The target is the Saccharomyces cerevisiae GTPase-activating protein BEM2/IPL2: VPLEDVCERENTLIPTIVVKLLEEIELRGLDEVGLYRIPGSIGSINALKNAFDEEGATDNSFTLEDDRWFEVNAIAGCFKMYLRELPDSLFSHAMVNDFTDLAIKYKAHAMVNEEYKRMMNELLQKLPTCYYQTLKRIVFHLNKVHQHVVNNKMDASNLAIVFSMSFINQEDLANSMGSRLGAVQTILQDFIKNPNDYF

The starting antibody Fv is: VH: EVQLVQSGAEVKKPGATVKISCKVSGYSFTSDWIHWVQQAPGKGLEWMGWIDPFDSHTYYNQKFKDKATITADKSTDTAYMELSSLRSEDTAVYFCARLPQSDWWNYFDYWGQGTLVTVSS VL: DIQMTQSPSSVSASVGDRVTITCRASHEIRNYLAWYQQKPGKAPKLLIYDASNLQSGVPSRFSGSGSGTDFTLTISSLQPEDFATYYCQQYDKYTFGGGTKVEIK

Modelled complex:
């Protein structure tokens, strides 16, 4: 289901599933070694995803305070599964080339850091509200994960790598011959390290 | 062009150690995981483990955790797998393979050519 | 642990035949499954990813279908170069099916 359709249906700025999964990880998962890199069991991930589809889609009282959802890596995996299965990526199909072209110029030293940040902020303001608010929530979440790197071993670089596919559709990636994936990683690493520069 | 080039065939005696190399080119070595796969003569494929070359974090199939040691050298863009205490049952072709995008729910898009390790007295 | 049951273990077919190979997972794996072709003495080659997506450069006579626990690889018109062993693989623990050897009659 497209991100905008979920937010419209729920009358929210961020999908409820995203908020609840990230809140639970922030509550009890930030020190999990290899968070977002070590897989949870697919059976637990499927069960959690199905519970959201059946119970949590329209019920704001749905909670992860349940012994079924003990496994932190399954909660993290469910979040990554949700992002992977979105029909449009968080940079949007309409804007992903604008984001990645900017980062490619910056990586090639064709732009100074201050101009890069200014132009990136301009692009972010063009995103639909639910894309922007969802991206903002995720970036601040990943910044918190990064802040716990001493315990979880997941710094901003590593997080950018493991989340890069959440921000570019496989169709767009296949057409880019890989150059846009590196650009996405550059963008995400900067967002995660410096969220207040952008959000 | 992505390439994984493995070291050549080895003949070893029982009890010996072998170290197989897998040199990559055509992409950033630290961006994707490297997996190792065993194929015994006339048998199917069996996954052994992976390494994230970024920080050398490893994850092993339980069957191989006491047999194999997977490492990476970022300065040469090369992954290694060392097999210890070789037995005749370890005779196999060993492949390295790339898992793109550093995400555990993916496939192996590029493979090394394989390295035959023969263990005989 | 997820078991992958692949059938048949071998098939003998003529050029032009439609060949169907099945793979069954013991647990739900959504569409997280790949198909590989391996010719003797060679490395496996990716054919299909995410159950149904054709890898670049793979002939269109190959197709994949299924989701959940039951998956199928189809070769719509078998060619002489399709003599090989075919493997499915699920992504969770990277477990391979037992393989299907396709022999040209």
């Amino acid at each position: 289901v497209p991100l905008e359709d979920v937010c419209e249906r729920e009358n929210t700025l961020i999908p409820t599933i995203v908020v609840k999964l990230l809140e639970e990880i922030e509550l009890r998962g930030l020190d999990e070694v290899g968070l977002y890199r070590i897989p949870g069991s697919i059976g637990s991930i499927n069960a959690l995803k199905n519970a959201f589809d059946e119970e949590g889609a329209t019920d704001n009282s749905f909670t992860l305070e349940d012994d079924r959802w003990f496994e932190v890596n399954a909660i993290a995996g469910c979040f990554k599964m949700y992002l992977r299965e979105l029909p449009d990526s968080l940079f949007s199909h309409a804007m992903v080339n604008d984001f990645t072209d900017l980062a490619i110029k910056y990586k090639a030293h064709a732009m100074v850091n201050e101009e890069y940040k200014r132009m990136m902020n301009e692009l972010l303001q063009k995103l639909p509200t639910c894309y922007y608010q969802t991206l903002k929530r995720i970036v601040f979440h990943l910044n918190k994960v990064h802040q716990h790197v001493v315990n979880n071993k997941m710094d901003a670089s590593n997080l950018a790598i493991v989340f890069s596919m959440s921000f570019i559709n496989q169709e767009d990636l296949a057409n880019s011959m890989g150059s846009r994936l590196g650009a996405v990683q550059t963008i995400l690493q900067d967002f995660i390290k410096n969220p207040n520069d952008y959000f | 062009e992505v390439q994984l080039v493995q070291s050549g065939a080895e003949v070893k005696k029982p009890g010996a150690t072998v170290k197989i190399s897998c040199k990559v080119s055509g992409y950033s070595f630290t961006s994707d995981w490297i997996h190792w796969v065993q194929q015994a003569p006339g048998k199917g494929l069996e996954w052994m483990g992976w390494i994230d070359p970024f920080d050398s974090h490893t994850y092993y199939n339980q069957k191989f955790k006491d047999k194999a040691t997977i490492t990476a050298d970022k300065s040469t863009d090369t992954a290694y797998m060392e097999l210890s205490s070789l037995r005749s049952e370890d005779t196999a072709v060993y492949f390295c393979a790339r898992l793109p995008q550093s995400d555990w729910w993916n496939y192996f898009d590029y493979w090394g050519q394989g390295t035959l390790v023969t263990v005989s007295s | 642990d997820i078991q992958m049951t692949q059938s048949p273990s071998s098939v003998s077919a003529s050029v032009g035949d439609r060949v169907t190979i099945t793979c069954r997972a013991s647990h739900e794996i959504r569409n997280y499954l790949a198909w590989y072709q391996q010719k003797p003495g060679k490395a496996p080659k990716l054919l299909i990813y995410d159950a149904s997506n054709l890898q670049s450069g793979v002939p269109s006579r190959f197709s994949g279908s299924g989701s959940g626990t039951d998956f199928t690889l189809t070769i719509s018109s078998l060619q002489p170069e399709d003599f090989a062993t075919y493997y499915c693989q699920q992504y969770d623990k990277y477990t391979f099916g037992g393989g299907t050897k396709v022999e040209i009659k």

All structures and binding outcomes described here come from computation rather than experiment.

The first trial pairs heavy-chain Trp33Asp with Trp105Phe (each chain is numbered sequentially), and the complex is predicted to form far less readily. In the parent sequence, the best design so far, Trp33 rests against target Arg37, while Trp105 lies against target Ile45, Gly77 and Met81 and makes a backbone hydrogen bond with Arg84. The variant cannot be placed reliably on the target, so its contacts are unknown. Either tryptophan may be needed, and both stay.

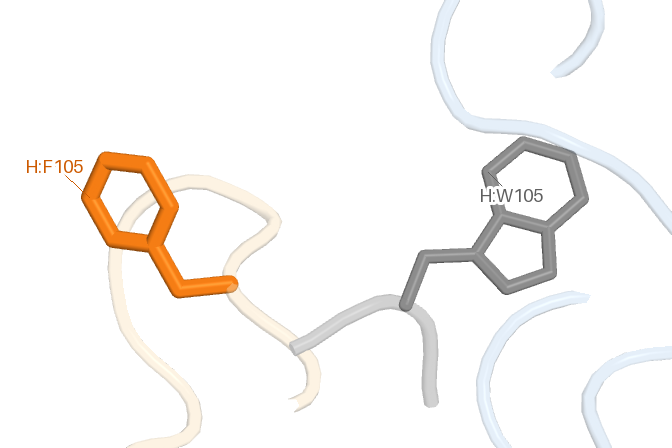
Heavy-chain Trp105Phe, with the old binder laid onto the new pose, has its old side chain in gray and its new one in orange; target residues, blue in close-ups, are too distant to appear. Throughout, dashed lines are the polar contacts of just the one model drawn; the text goes by what most predictions agree on, which may be fewer bonds.

Heavy-chain Asp103Trp with Trp104Met is expected to leave binding about unchanged. Position 103 trades a salt bridge with target Lys80 for packing against Lys80 and Arg84. Trp104 spans target Tyr36 through Pro39 and Lys80, whereas methionine retains only Pro39. New packing, including contacts from neighboring residues to target Val162 and Met165, may offset the losses. Neither edit is kept.

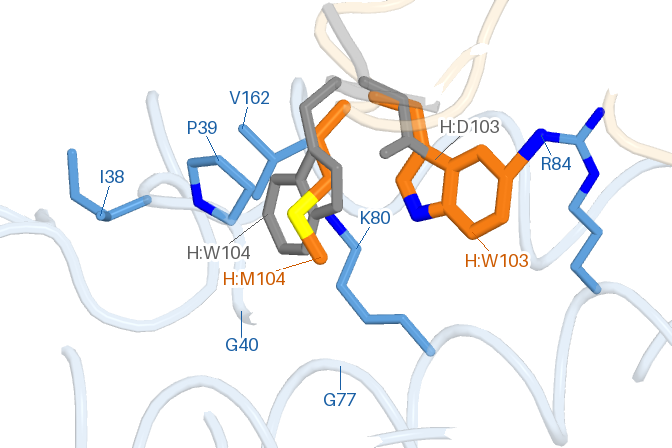
Heavy-chain Asp103Trp and Trp104Met appear with target Ile38, Pro39, Lys80 and Arg84.

For heavy-chain Trp104Phe with light-chain His27Gln and Glu28Asp, we expect stronger binding than the parent sequence's. Phe104 reaches the same target residues as the larger tryptophan, and Asp28 preserves the backbone hydrogen bond with target Asn46. Gln27 grazes target Ile42 and Gly43, where histidine has no lasting contact. These small differences do not clearly explain the gain or single out an edit. All three carry forward.

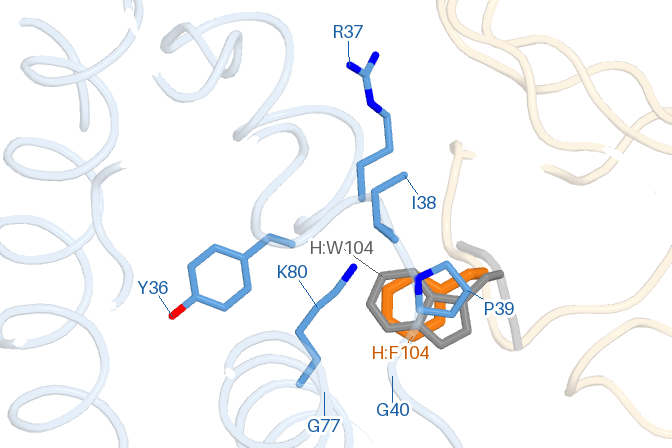
Heavy-chain Trp104Phe is shown beside target Tyr36 through Gly40, Gly77 and Lys80.

Against the new parent sequence, heavy-chain Trp105Tyr is predicted to make a far poorer binder. Tryptophan contacts target Ile45, Gly77, Lys80, Met81 and Arg84, but with tyrosine no dependable binding geometry emerges. This helical surface probably needs the broad indole ring system, an inference consistent with the earlier trial containing Phe105. Trp105 remains.

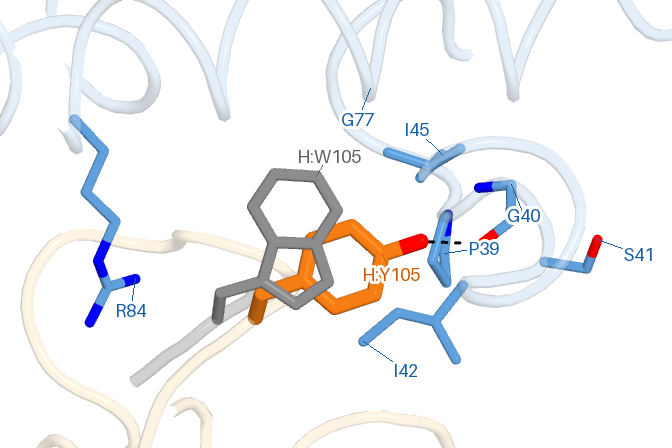
Heavy-chain Trp105Tyr is drawn with target Pro39, Ile42, Ile45, Gly77 and Arg84.

With heavy-chain Gln101His and light-chain Asp92Arg, the modelled complex forms far less readily. In the parent sequence, Gln101 meets target Met165 and Leu181 and hydrogen-bonds to Gln185, while Asp92 sits against target Ile42. The variant's placement is too uncertain to assign contacts. Either the loss of glutamine's hydrogen bond or arginine's length and reversed charge could be responsible, and both edits are dropped.

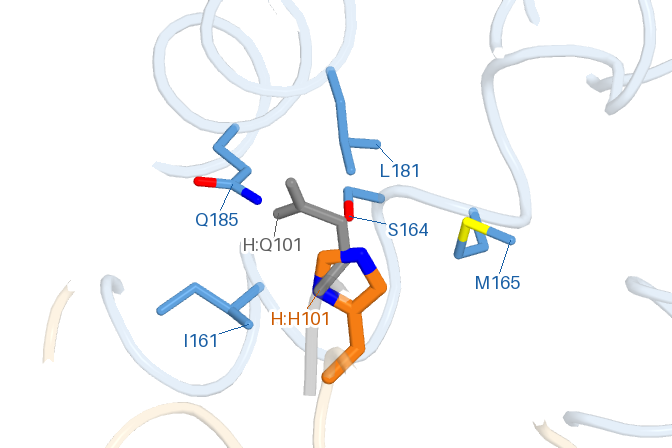
Heavy-chain Gln101His appears with target Ile161, Met165, Leu181 and Gln185.

The prediction for heavy-chain His57Tyr with Gln101Tyr is that binding strengthens. Tyr57 keeps histidine's contacts with target Arg37 and Ile38. Tyr101 gives up the hydrogen bond to target Gln185 but extends its packing from Met165 and Leu181 to Gln170 and Leu173, and heavy-chain Tyr107 gains a hydrogen bond to target Gln170. A large ring plausibly suits this mostly nonpolar patch, although the edits' contributions cannot be separated. Both join the parent sequence.

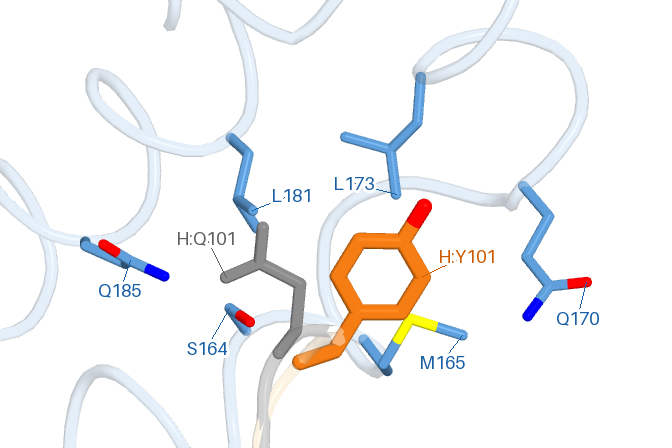
Heavy-chain Gln101Tyr is shown among target Met165, Gln170, Leu173, Leu181 and Gln185.

For the heavy-chain Phe54His variant, binding is expected to be stronger than the parent sequence's. Phenylalanine simply leans on target Ser157 and Asn158. Histidine still touches Asn158 and adds hydrogen bonds to target Asp155 and Ser157. Its ring nitrogens likely give this polar patch partners that a hydrocarbon ring cannot supply. The edit is kept.

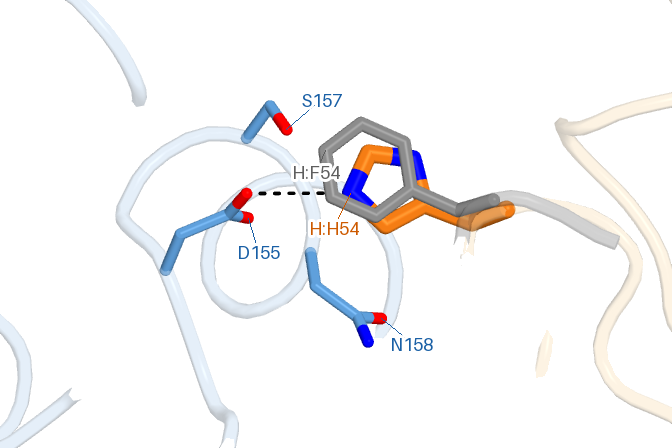
Heavy-chain Phe54His is drawn with target Asp155, Ser157 and Asn158.

Heavy-chain Asp32Tyr is predicted to leave the antibody about as good a binder as the parent sequence. Neither side chain holds a contact with the target. Nearby changes run both ways: heavy-chain Asp55 gains a hydrogen bond to target Asn158, for example, while heavy-chain His54 loses its packing there. The edit is set aside.

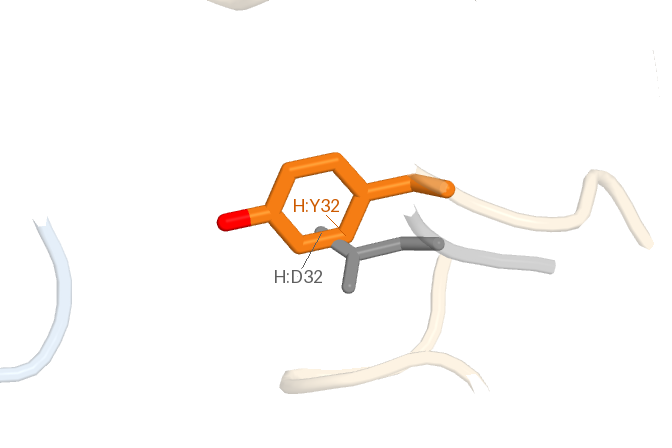
Heavy-chain Asp32Tyr is shown with no target residue near enough to draw.

Upon the heavy-chain Asn106Gln edit, the complex is computed to form about as readily. Both amides only brush target Arg84, so the extra methylene appears to add little. Elsewhere, heavy-chain His54 gains packing with target Ile161 but loses its hydrogen bond to Asp155. The parent sequence stands.

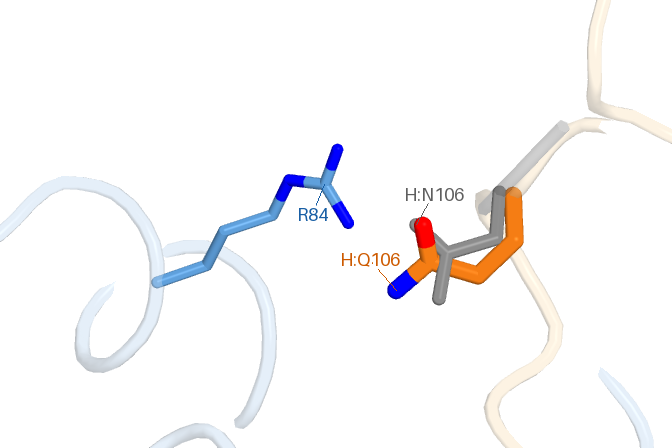
Heavy-chain Asn106Gln appears beside target Arg84.

Our expectation is that heavy-chain Asp32Phe leaves binding essentially unchanged. Unlike aspartate, phenylalanine reaches target Leu181, and heavy-chain Ser31 gains hydrogen bonding to target Gln185. However, heavy-chain His54 loses contacts with target Asp155 and Asn158, which may cancel the benefit. The edit is not retained.

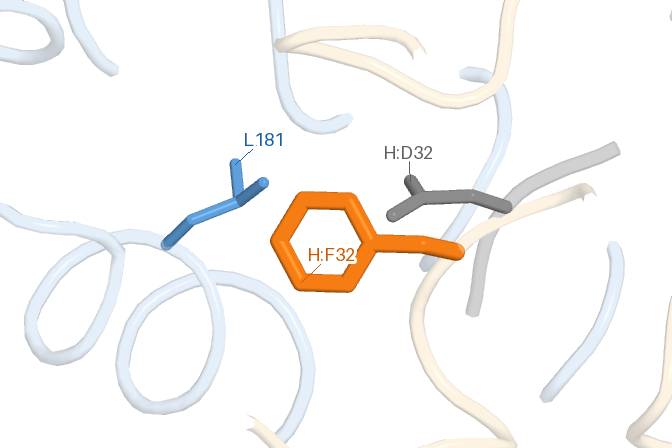
Heavy-chain Asp32Phe is drawn with target Leu181.

For heavy-chain Asp32Thr, we expect binding stronger than the parent sequence's. Threonine, like aspartate, makes no persistent target contact. Heavy-chain His54 and Asp55 gain hydrogen bonds to target Asn158, and His54 shifts its packing to target Ile161 while losing its bond to Asp155. Removing the charge is not a sufficient explanation, since tyrosine and phenylalanine do that too. A small side chain may help the loops settle, but the contacts leave the cause open. Thr32 carries forward.

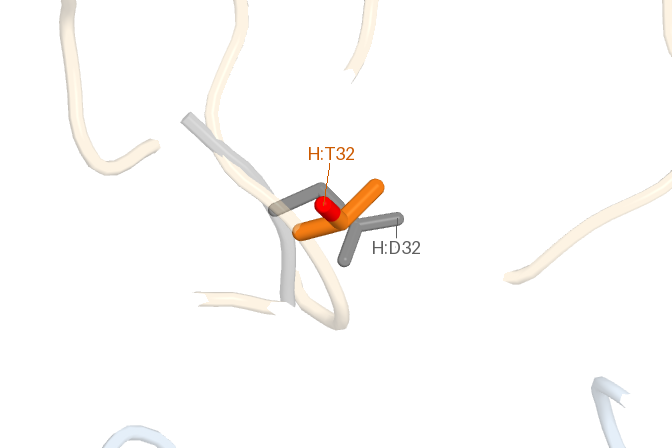
Heavy-chain Asp32Thr is shown with no target residue within drawing range.

Against this parent sequence, heavy-chain Ser102Ile with light-chain Tyr49Asn is predicted to give a poorer binder. Isoleucine adds target Val162 to serine's contact with Ile161, while Asn49 loses tyrosine's glancing touch on target Gln170. The salt bridge from heavy-chain Asp103 moves from target Lys80 to Arg84, and light-chain Tyr32 comes away from target Met81. Added bulk may displace the loop, or the framework tyrosine may provide support. Neither edit is kept.

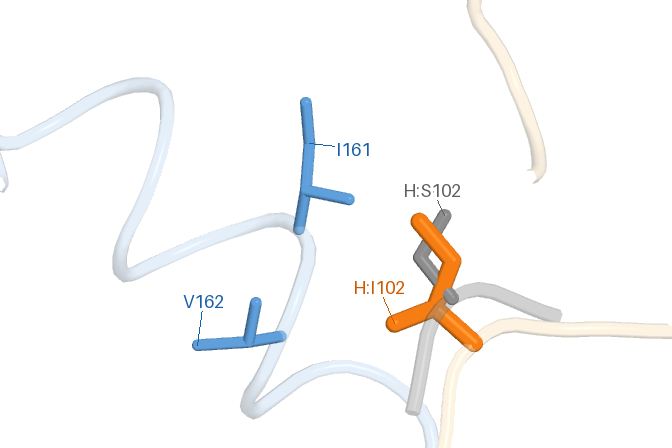
Heavy-chain Ser102Ile appears with target Ile161 and Val162.

With heavy-chain Asp55Asn and Tyr59Met, the complex is predicted to form less readily. Asp55 makes a salt bridge with target Arg37 and a hydrogen bond with Asn158, whereas neutral asparagine only skims these residues and Lys153. Tyr59 covers target Ile38 and Pro39, but methionine scarcely reaches Ile38. The lost charge pairing and the lost packing could each contribute, and the parent sequence is retained.

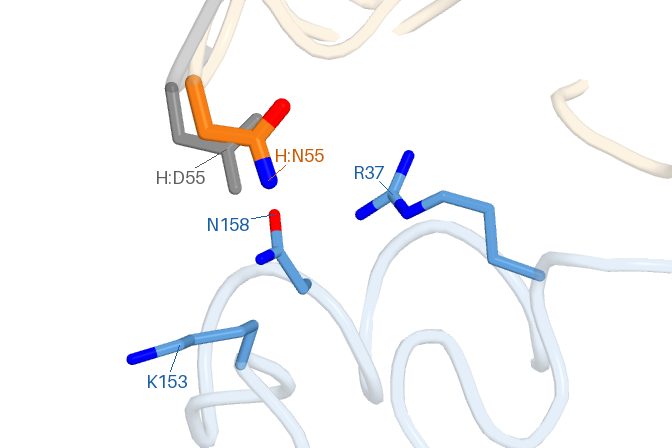
Heavy-chain Asp55Asn is shown with target Arg37, Lys153 and Asn158.

Heavy-chain Pro100Ile with Phe104Leu is expected to leave binding much the same. Proline lightly touches target Leu181, while isoleucine settles against Gln170 and Leu173. Leu104 holds target Arg37, Ile38 and Pro39 but lacks phenylalanine's packing with Tyr36 and Lys80. The gain at one position may balance the loss at the other, and neither edit is adopted.

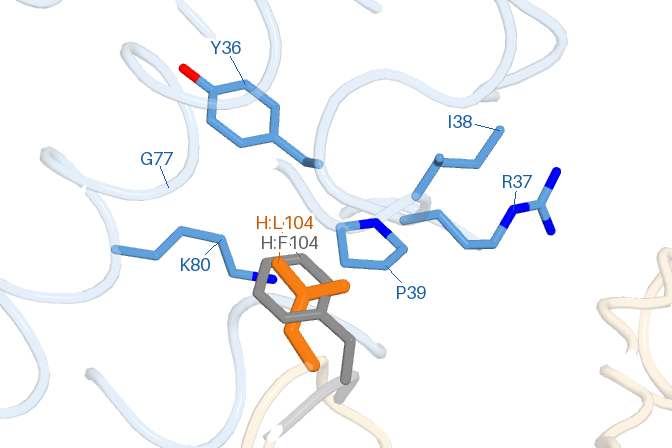
Heavy-chain Phe104Leu is drawn with target Tyr36 through Pro39, Gly77 and Lys80.

The best design overall, predicted to bind far better than the start, carries heavy-chain Asp32Thr, Phe54His, His57Tyr, Gln101Tyr and Trp104Phe with light-chain His27Gln and Glu28Asp: VH: EVQLVQSGAEVKKPGATVKISCKVSGYSFTSTWIHWVQQAPGKGLEWMGWIDPHDSYTYYNQKFKDKATITADKSTDTAYMELSSLRSEDTAVYFCARLPYSDFWNYFDYWGQGTLVTVSS VL: DIQMTQSPSSVSASVGDRVTITCRASQDIRNYLAWYQQKPGKAPKLLIYDASNLQSGVPSRFSGSGSGTDFTLTISSLQPEDFATYYCQQYDKYTFGGGTKVEIK

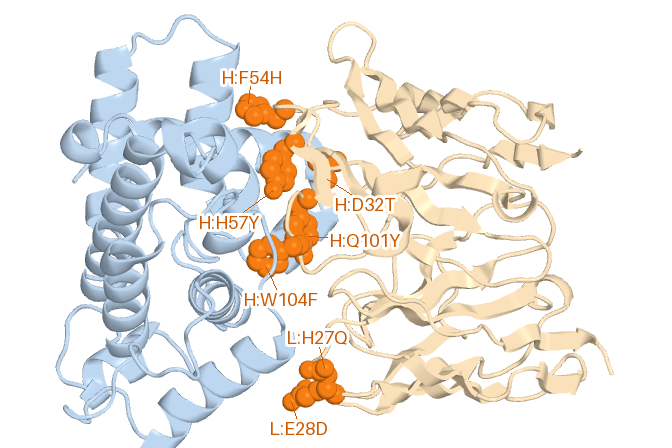
The whole final complex shows the target in pale blue and the binder in pale orange, with side chains that differ from the start as orange spheres.

For this target, the predictions favor an aromatic third heavy-chain loop: tryptophan at 105 against target Ile45, Gly77, Met81 and Arg84, phenylalanine at 104 along target Tyr36 through Pro39, and tyrosine at 101 over target Met165 and Leu181. The latter two preferences rest on combined edits, and position 104 tolerates other hydrophobic side chains in the combinations tried.

Around this core, they favor heavy-chain Asp52 and Asp55 to pair with target Arg37, with heavy-chain Trp33, Trp50, Tyr57 and Tyr59 covering that target loop. Heavy-chain position 54 does best with a hydrogen-bonding ring near target Ser157 and Asn158, and heavy-chain position 32 with threonine, despite its lack of direct contact. Light-chain Arg30 and Asp50 complement target Glu85 and Arg84, respectively, while light-chain Tyr32 and Asp92 lie against target Ile42.

The predictions disfavor shrinking heavy-chain Trp105 most clearly. With less certainty, because these edits come in pairs, they also argue against heavy-chain Trp33Asp, Asp55Asn, Tyr59Met, Gln101His and Ser102Ile, and light-chain Tyr49Asn and Asp92Arg. Large rings at heavy-chain 32 and a longer amide at heavy-chain 106 bring no predicted gain in binding.